# Side-chain changes in a nanobody against a penicillinase repressor

The site on this penicillinase repressor from Halobacteria posed a mixed chemical problem: a largely helical surface where leucines and tryptophans lay beside acids and amides. A binder had to cover the greasy parts without leaving buried polar groups unpaired. All structures and binding effects here were computed with a model, not measured.

Target sequence: MTMRDQIWNAALEQLVAKGKFKAAEVMDELDLSERQRQTVRRTLRQLEEQGWLSRESKQSGIWRLGKKGRMLLNVSEDTIDESRE

Starting nanobody: QVQLVESGGGSVQAGGSLRLSCAASGNSFGNIVMGWFRQGPGKEREGVASIRRFDGSTYYTDSVKGRFTISQDNAKNTIYLQMNSLKPEDTAMYFCAGRLLFTSDYLRTSSYDYWGRGTQVTVSS

The predicted pose of the binder on its target:
């Protein structure tokens, strides 16, 4: 599996459990060091650009499932909102 | 919870074709990876074809390459298996399977979390 696939898997586990995640949680799940932090952040931004993930702003550290992710995984807006709470 | 419902099974003569469908329903994060598995009489369940719905990557066991094609319709949460040039050894119960996470082996039975009830395919000589 690629690093992108591993990052996606860790992110999905957090999204299923809590509806959101921070980059640090993905790094902790994958046992990654600080020198890999930039790679993780770049990967998350690429997934956001592709519509798989979303943030309220580019300054936010909180990631959620994006529109494309919700469509493909058959997850409604109402379901996501309930998970976030 | 995800439900997987197969259809399109039946009986056909060797050399014939069938098209299987698997519709996924339910409110969940499941099925970013889906695949077809089969189990013949007295045999273990084996992977046939799978697809990463994330990017459309496909995987096939060697015995079906060039004869079977897995495809998807993301708007309908459905995958298909087009089976051409069918042989008697293709006779099996065919199962649809799904999973959330990416894996290193997309044809391994133990990698999949959700399973349909199966549809029978019988190929006569």
């Amino acid at each position: 599996m690629t690093m992108r696939d591993q990052i996606w898997n860790a992110a999905l586990e957090q999204l299923v459990a809590k509806g959101k995640f921070k980059a640090a949680e993905v790094m902790d799940e994958l046992d990654l060091s600080e020198r890999q932090r930039q790679t993780v952040r770049r990967t998350l931004r690429q997934l956001e650009e592709q519509g798989w993930l979303s943030r309220e702003s580019k300054q936010s550290g909180i990631w959620r499932l994006g529109k494309k992710g919700r469509m493909l995984l058959n997850v409604s807006e109402d379901t996501i909102d309930e998970s976030r709470e | 919870q995800v439900q997987l419902v197969e259809s399109g099974g039946g009986s056909v003569q060797a050399g014939g074709s069938l098209r299987l469908s698997c519709a996924a329903s339910g409110n969940s994060f499941g099925n970013i990876v889906m695949g077809w598995f089969r189990q013949g009489p007295g045999k273990e369940r084996e992977g046939v074809a799978s697809i990463r719905r994330f990017d459309g990557s496909t995987y096939y066991t060697d015995s079906v390459k060039g004869r079977f094609t897995i495809s998807q319709d993301n708007a309908k949460n459905t995958i298909y298996l087009q089976m051409n040039s069918l042989k008697p050894e293709d006779t099996a119960m065919y199962f649809c399977a799904g999973r959330l996470l990416f894996t290193s082996d997309y044809l391994r039975t133990s990698s999949y979390d959700y399973w349909g009830r199966g549809t029978q395919v019988t190929v006569s000589s």

Numbering is sequential along each chain, with no antibody scheme applied. Changes always refer to the binder, and each candidate was compared with its parent, the best design up to then.

## CDR2 and CDR3 against the helices

The first candidate was R53Y/L101P. Arg53 in CDR2 had rested on target Leu72, and Leu101 in CDR3 on target Asn9, Leu12 and Glu13. The predicted effect on binding was strongly unfavorable, and no reliable pose emerged. Proline may have distorted CDR3, though its share could not be separated from the tyrosine's.

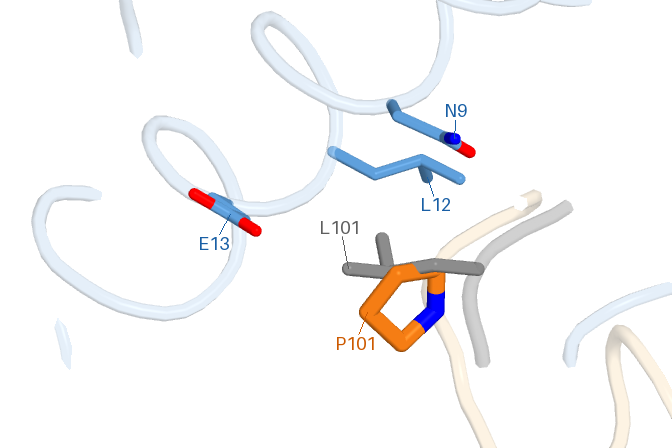
L101P beside target Asn9, Leu12 and Glu13, with the old side chain gray, the new one orange and target residues blue. Each close-up shows one of several predicted models, with close polar atoms joined by dashes; some don't hold up in repeat predictions, and the text doesn't count them.

L101M changed the same leucine alone. Following this change, predicted binding was reduced. Methionine reached the same three target residues, while binder Phe29 lost target Leu65. A flexible, unbranched chain perhaps fitted less snugly than leucine.

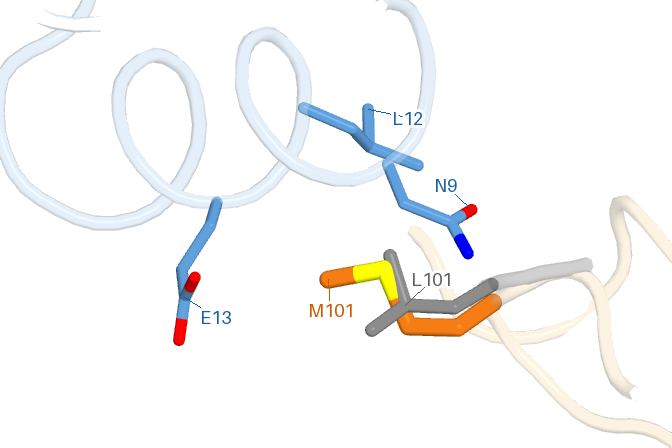
L101M with target Asn9, Leu12 and Glu13.

In R52E/T103F, the CDR2 residue Arg52 had formed a salt bridge with target Asp5 while lying near target Arg4, and Thr103 in CDR3 had grazed target Met1. Predicted affinity was severely compromised. The model found no convincing placement. Glutamate could have repelled Asp5, or the added ring could have crowded the interface.

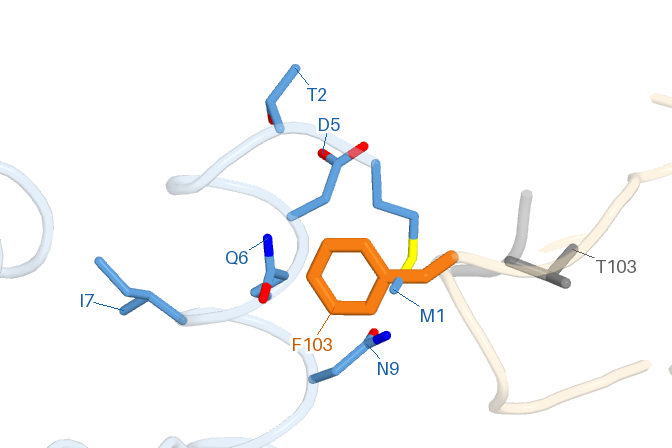
T103F overlaid on the parent's pose, near target Met1, Asp5 and Asn9.

## CDR1 and the CDR3 contact patch

G26N/F29G altered CDR1, where the Gly26 backbone had hydrogen-bonded to target Asn74 and Phe29 had lain against target Val16, Leu65, Leu73 and Val75. In silico, affinity was on par with the parent. Asn26 only brushed target Asn74, Gly29 only brushed target Leu73, and binder Ile32 lost Leu73. The contacts did not explain why so much packing could go at so little cost.

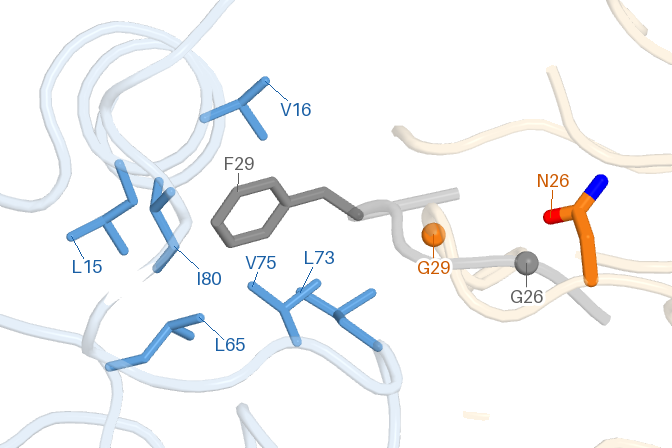
F29G and G26N with target Val16, Leu65, Leu73 and Val75.

S28L/F102L replaced Ser28, which had skimmed target Leu73 and Asn74, and Phe102, which had covered target Asp5 and Trp8 and made a backbone hydrogen bond to target Asn9. The pair increased predicted affinity and became the parent. Leu28 packed against target Leu73 and Asn74, with a main-chain hydrogen bond to Leu73. Leu102 kept the old contacts and added packing on Asn9, although binder Phe29 lost target Leu65. Closer packing at either position could have been responsible.

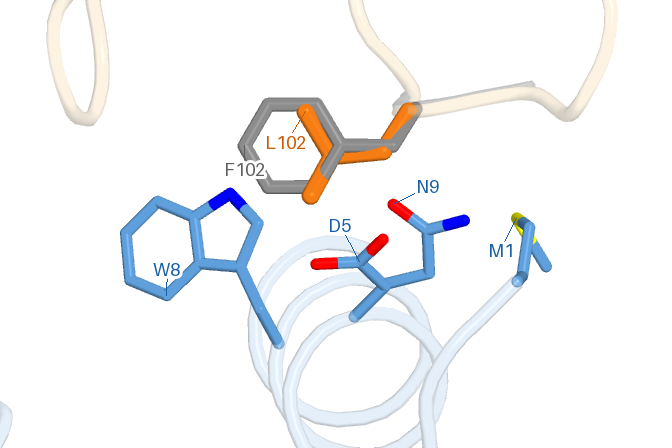
F102L with target Asp5, Trp8 and Asn9.

L100V/L101P changed neighboring CDR3 leucines, the first having touched target Leu12 and the second target Asn9, Leu12 and Glu13. The computed effect on binding was highly unfavorable. As with the earlier Pro101 candidate, no dependable pose resulted. Proline lacks a backbone NH and restricts loop shape, making it a plausible cause, though it was never tested alone.

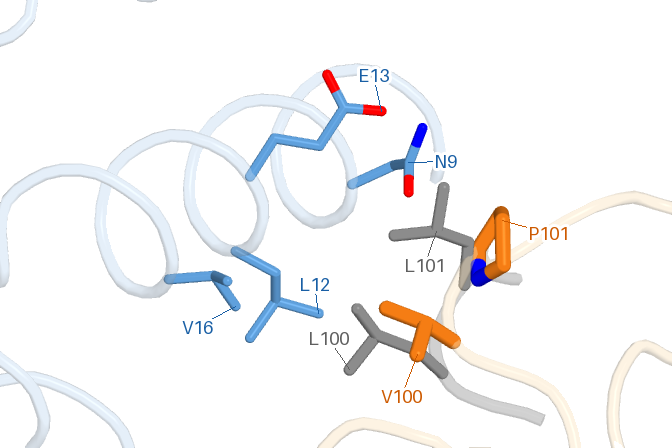
L101P and L100V with target Asn9, Leu12, Glu13 and Val16.

L28S/D113K removed the leucine lying on target Leu73 and Asn74 and reversed the charge of CDR3 Asp113, which had no lasting target contact. Following these changes, modelled binding was reduced. Ser28 hydrogen-bonded to the Leu73 backbone but lost the packing, and Lys113 made no stable contact. Binder Leu101 also lost target Glu13, and Leu102 its packing on target Asn9. This suggested that nonpolar bulk at 28 helped, although an indirect effect of Lys113 remained possible.

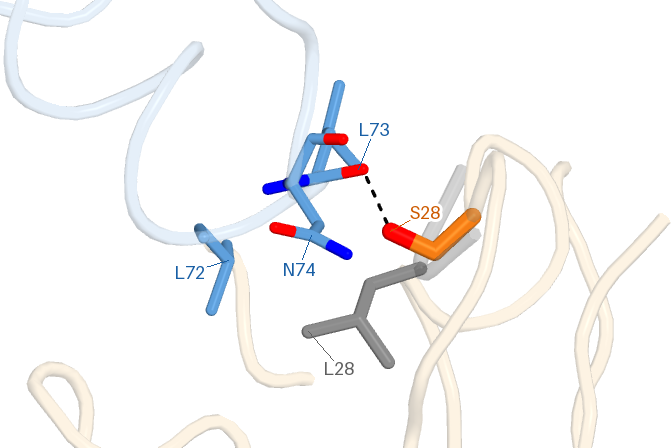
L28S with target Leu72, Leu73 and Asn74.

## The flanks at target Leu72 and Asp5

G26Y/R53Y put tyrosines in place of Gly26, by now just grazing target Asn74, and Arg53, which leaned on target Leu72. Predicted affinity was compromised. The pose shifted: Tyr26 found no steady partner, Tyr53 stayed on Leu72, and binder Ile32 traded target Leu73 for Trp52. The extra bulk may have displaced the binder without adding useful contact.

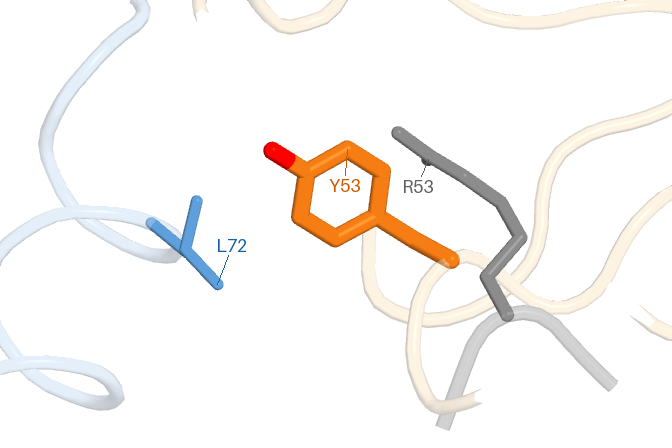
R53Y with target Leu72.

R52H/L102Q changed the arginine paired with target Asp5 and the leucine on target Asp5, Trp8 and Asn9. In silico, affinity declined steeply relative to the parent. No trustworthy pose was obtained. Histidine, short and mostly neutral, would be a poor salt-bridge partner, and glutamine would put a polar group against the tryptophan, so either could have contributed.

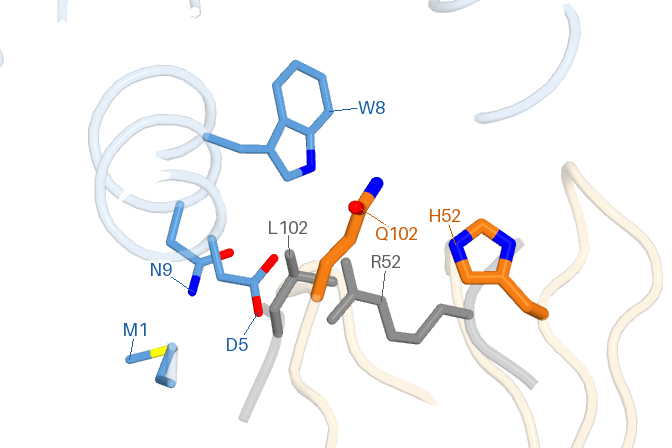
L102Q and R52H with target Asp5, Trp8 and Asn9.

## The aromatic positions of CDR1 and CDR2

F29Y added a hydroxyl to the ring touching target Val16, Leu73 and Val75. This change left predicted affinity essentially unaltered. Tyrosine kept all three contacts, so the hydroxyl was apparently accommodated without contributing much.

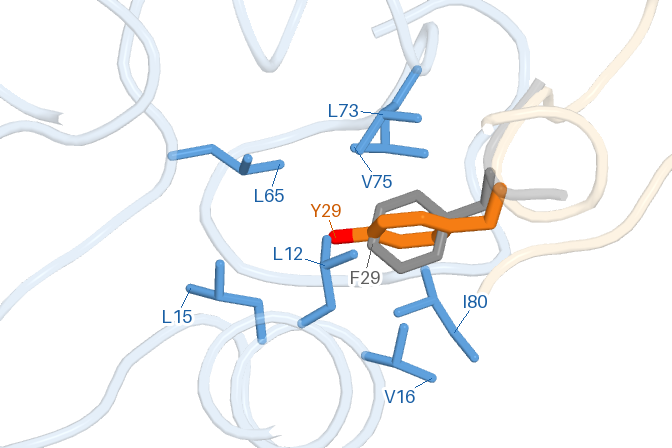
F29Y with target Val16, Leu73 and Val75.

F54L/L101V shrank Phe54 in CDR2, which had sat against target Trp8, Leu47 and Trp52, along with Leu101 on target Asn9, Leu12 and Glu13. The predicted effect on binding was very unfavorable. Leu54 kept both tryptophans but lost Leu47, and Val101 scarcely reached Asn9, while binder Phe29 regained target Leu65. Valine was probably too short for its site, though the changes were not separated.

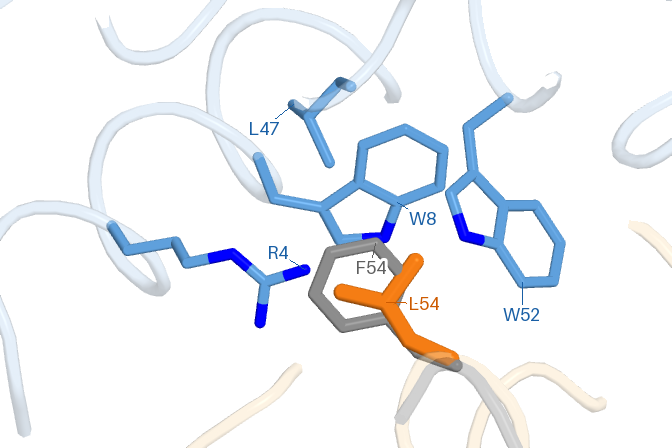
F54L with target Trp8, Leu47 and Trp52.

R52Y/F54Y replaced both the arginine bridging to target Asp5 and the ring on target Trp8, Leu47 and Trp52. Following these changes, predicted binding was greatly reduced. The complex could not be placed with confidence. Every candidate lacking Arg52 had fared this way, which pointed to the salt bridge, although each carried another change.

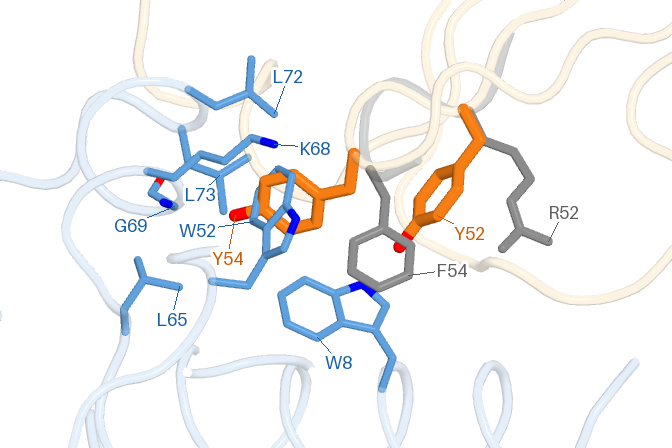
F54Y and R52Y overlaid on the parent's pose, with target Trp8, Trp52, Leu72 and Leu73.

F29N/F54Q swapped two rings for amides: Phe29 on target Val16, Leu73 and Val75, and Phe54 on target Trp8, Leu47 and Trp52. Predicted affinity was about unaltered. Asn29 made only glancing contact with Leu73, while Gln54 held both tryptophans. Binder Ile32 gained target Trp52, but Leu28 and Leu102 lost their packing on target Asn74 and Asn9, respectively. Neither ring appeared essential, which cast more suspicion on Val101 in F54L/L101V.

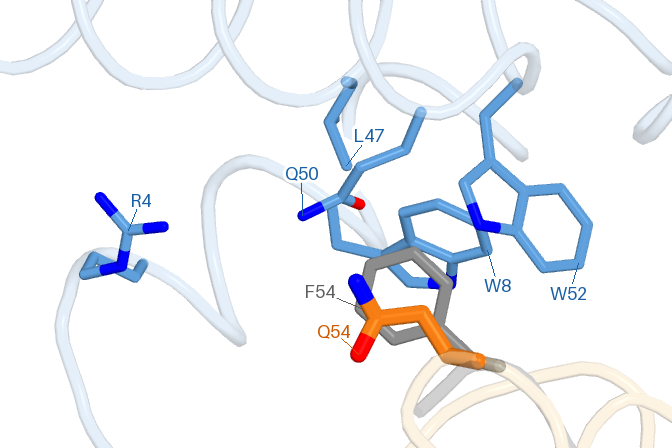
F54Q with target Trp8, Leu47 and Trp52.

N27D/F54Y changed Asn27 in CDR1, which had brushed target Leu73, and again Phe54 on target Trp8, Leu47 and Trp52. In silico, affinity stayed level with the parent. Asp27 lightly touched target Asn74, on which binder Leu28 no longer packed. Tyr54 hydrogen-bonded to target Arg4 and kept Trp8 and Leu47 but lost Trp52. Its tolerance here further implicated the loss of Arg52 in R52Y/F54Y.

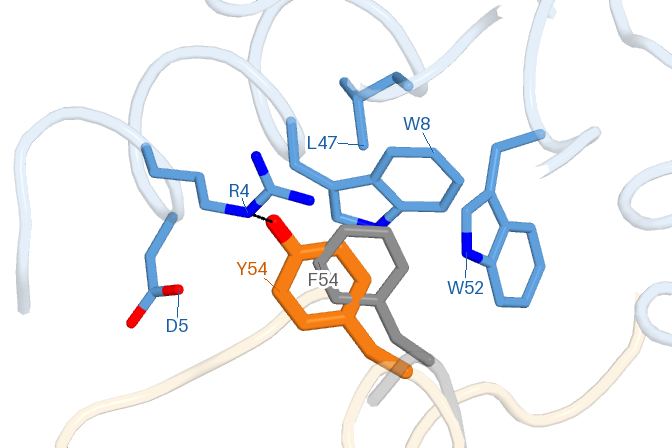
F54Y with target Arg4, Trp8, Leu47 and Trp52.

## Around target Trp8, Leu12 and Leu73

F29Y/N31T changed Phe29, on target Val16, Leu73 and Val75, together with its CDR1 neighbor Asn31, which had grazed target Leu72 and Leu73. The pair greatly increased predicted affinity and became the parent. Tyr29 lay on target Leu15, Val16 and Leu73, while Thr31 only skimmed Leu73. Binder Ile32 gained target Leu12, and Arg53 hydrogen-bonded to the backbone of target Leu72. Since F29Y alone had been neutral, the gain seemed to need Thr31, alone or with the tyrosine, perhaps through a reseating of the loop.

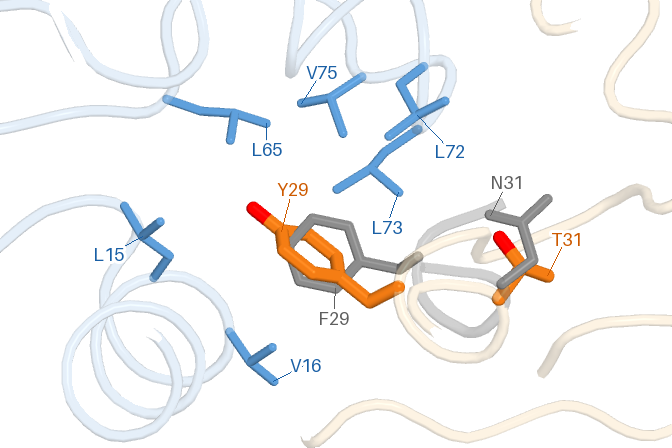
F29Y and N31T with target Leu15, Val16, Leu72 and Leu73.

L101M was tried on this parent, in which Leu101 touched target Asn9 and Glu13. The computed effect on binding was unfavorable. Methionine kept both partners, so the contacts offered no explanation, but the repeated result suggested a preference for leucine's shape.

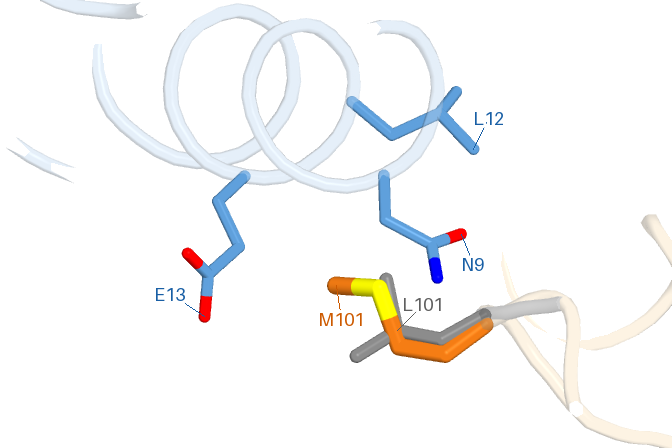
L101M with target Asn9, Leu12 and Glu13.

I32H changed the CDR1 isoleucine lying against target Leu12 and Leu73. Following this change, predicted binding was enhanced, and the candidate became the parent. His32 kept both leucines and added packing and a hydrogen bond with target Trp8. Binder Tyr29 gained target Leu12, while Leu102 lost Trp8. The imidazole probably suited this spot because it offered both a flat face for packing and a polar partner for the tryptophan.

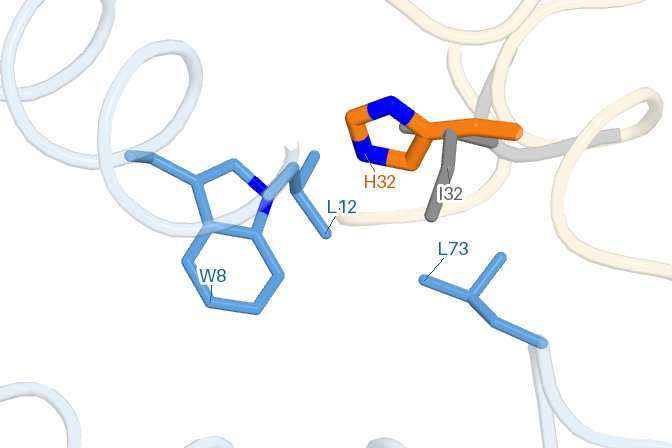
I32H with target Trp8, Leu12 and Leu73.

F54P put proline in place of the ring on target Trp8, Leu47 and Trp52. Predicted affinity was roughly unaltered, and the parent was retained. Pro54 kept Trp52 and reached target Leu72, which may have offset the loss of Trp8 and Leu47.

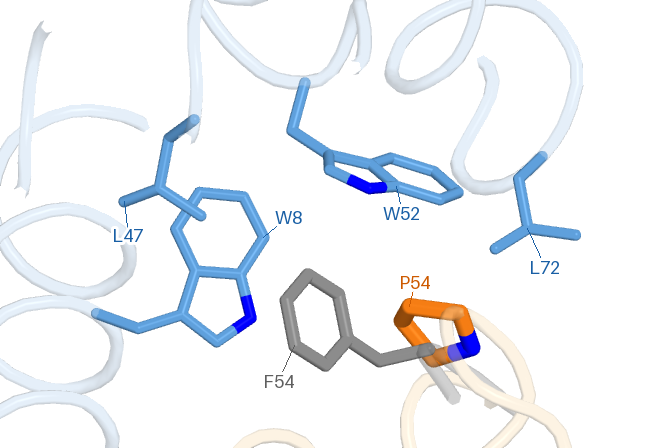
F54P with target Trp8, Leu47, Trp52 and Leu72.

## The assembled interface

The best design carried S28L/F29Y/N31T/I32H/F102L. Its interface was modelled with confidence, and its predicted binding was far better than that of the starting nanobody.

Final nanobody: QVQLVESGGGSVQAGGSLRLSCAASGNLYGTHVMGWFRQGPGKEREGVASIRRFDGSTYYTDSVKGRFTISQDNAKNTIYLQMNSLKPEDTAMYFCAGRLLLTSDYLRTSSYDYWGRGTQVTVSS

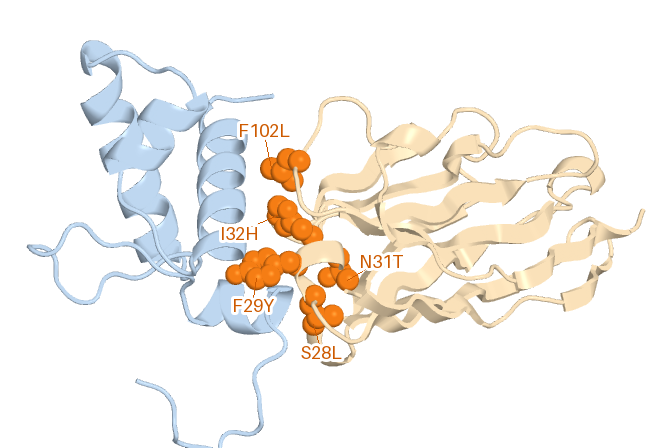
The final complex, with the target pale blue, the binder pale orange and side chains that differ from the start as orange spheres.

The predictions favored nonpolar packing combined with a few well-placed polar bonds. In CDR1, that meant leucine at 28 against target Leu73, tyrosine at 29 paired with threonine at 31, and histidine at 32 bonding to target Trp8 while covering Leu12 and Leu73. In CDR2, they favored arginine at 52 for target Asp5 and at 53 for target Leu72, whereas position 54 accepted varied side chains. In CDR3, they favored leucines: 100 on target Leu12 and Val16, 101 on Asn9 and Glu13, and 102 on Asp5 and Asn9.

The best-isolated change to avoid was methionine at 101. Proline or valine there, any tested replacement of Arg52, and tyrosine at 53 also accompanied weaker predicted binding, though always alongside another change.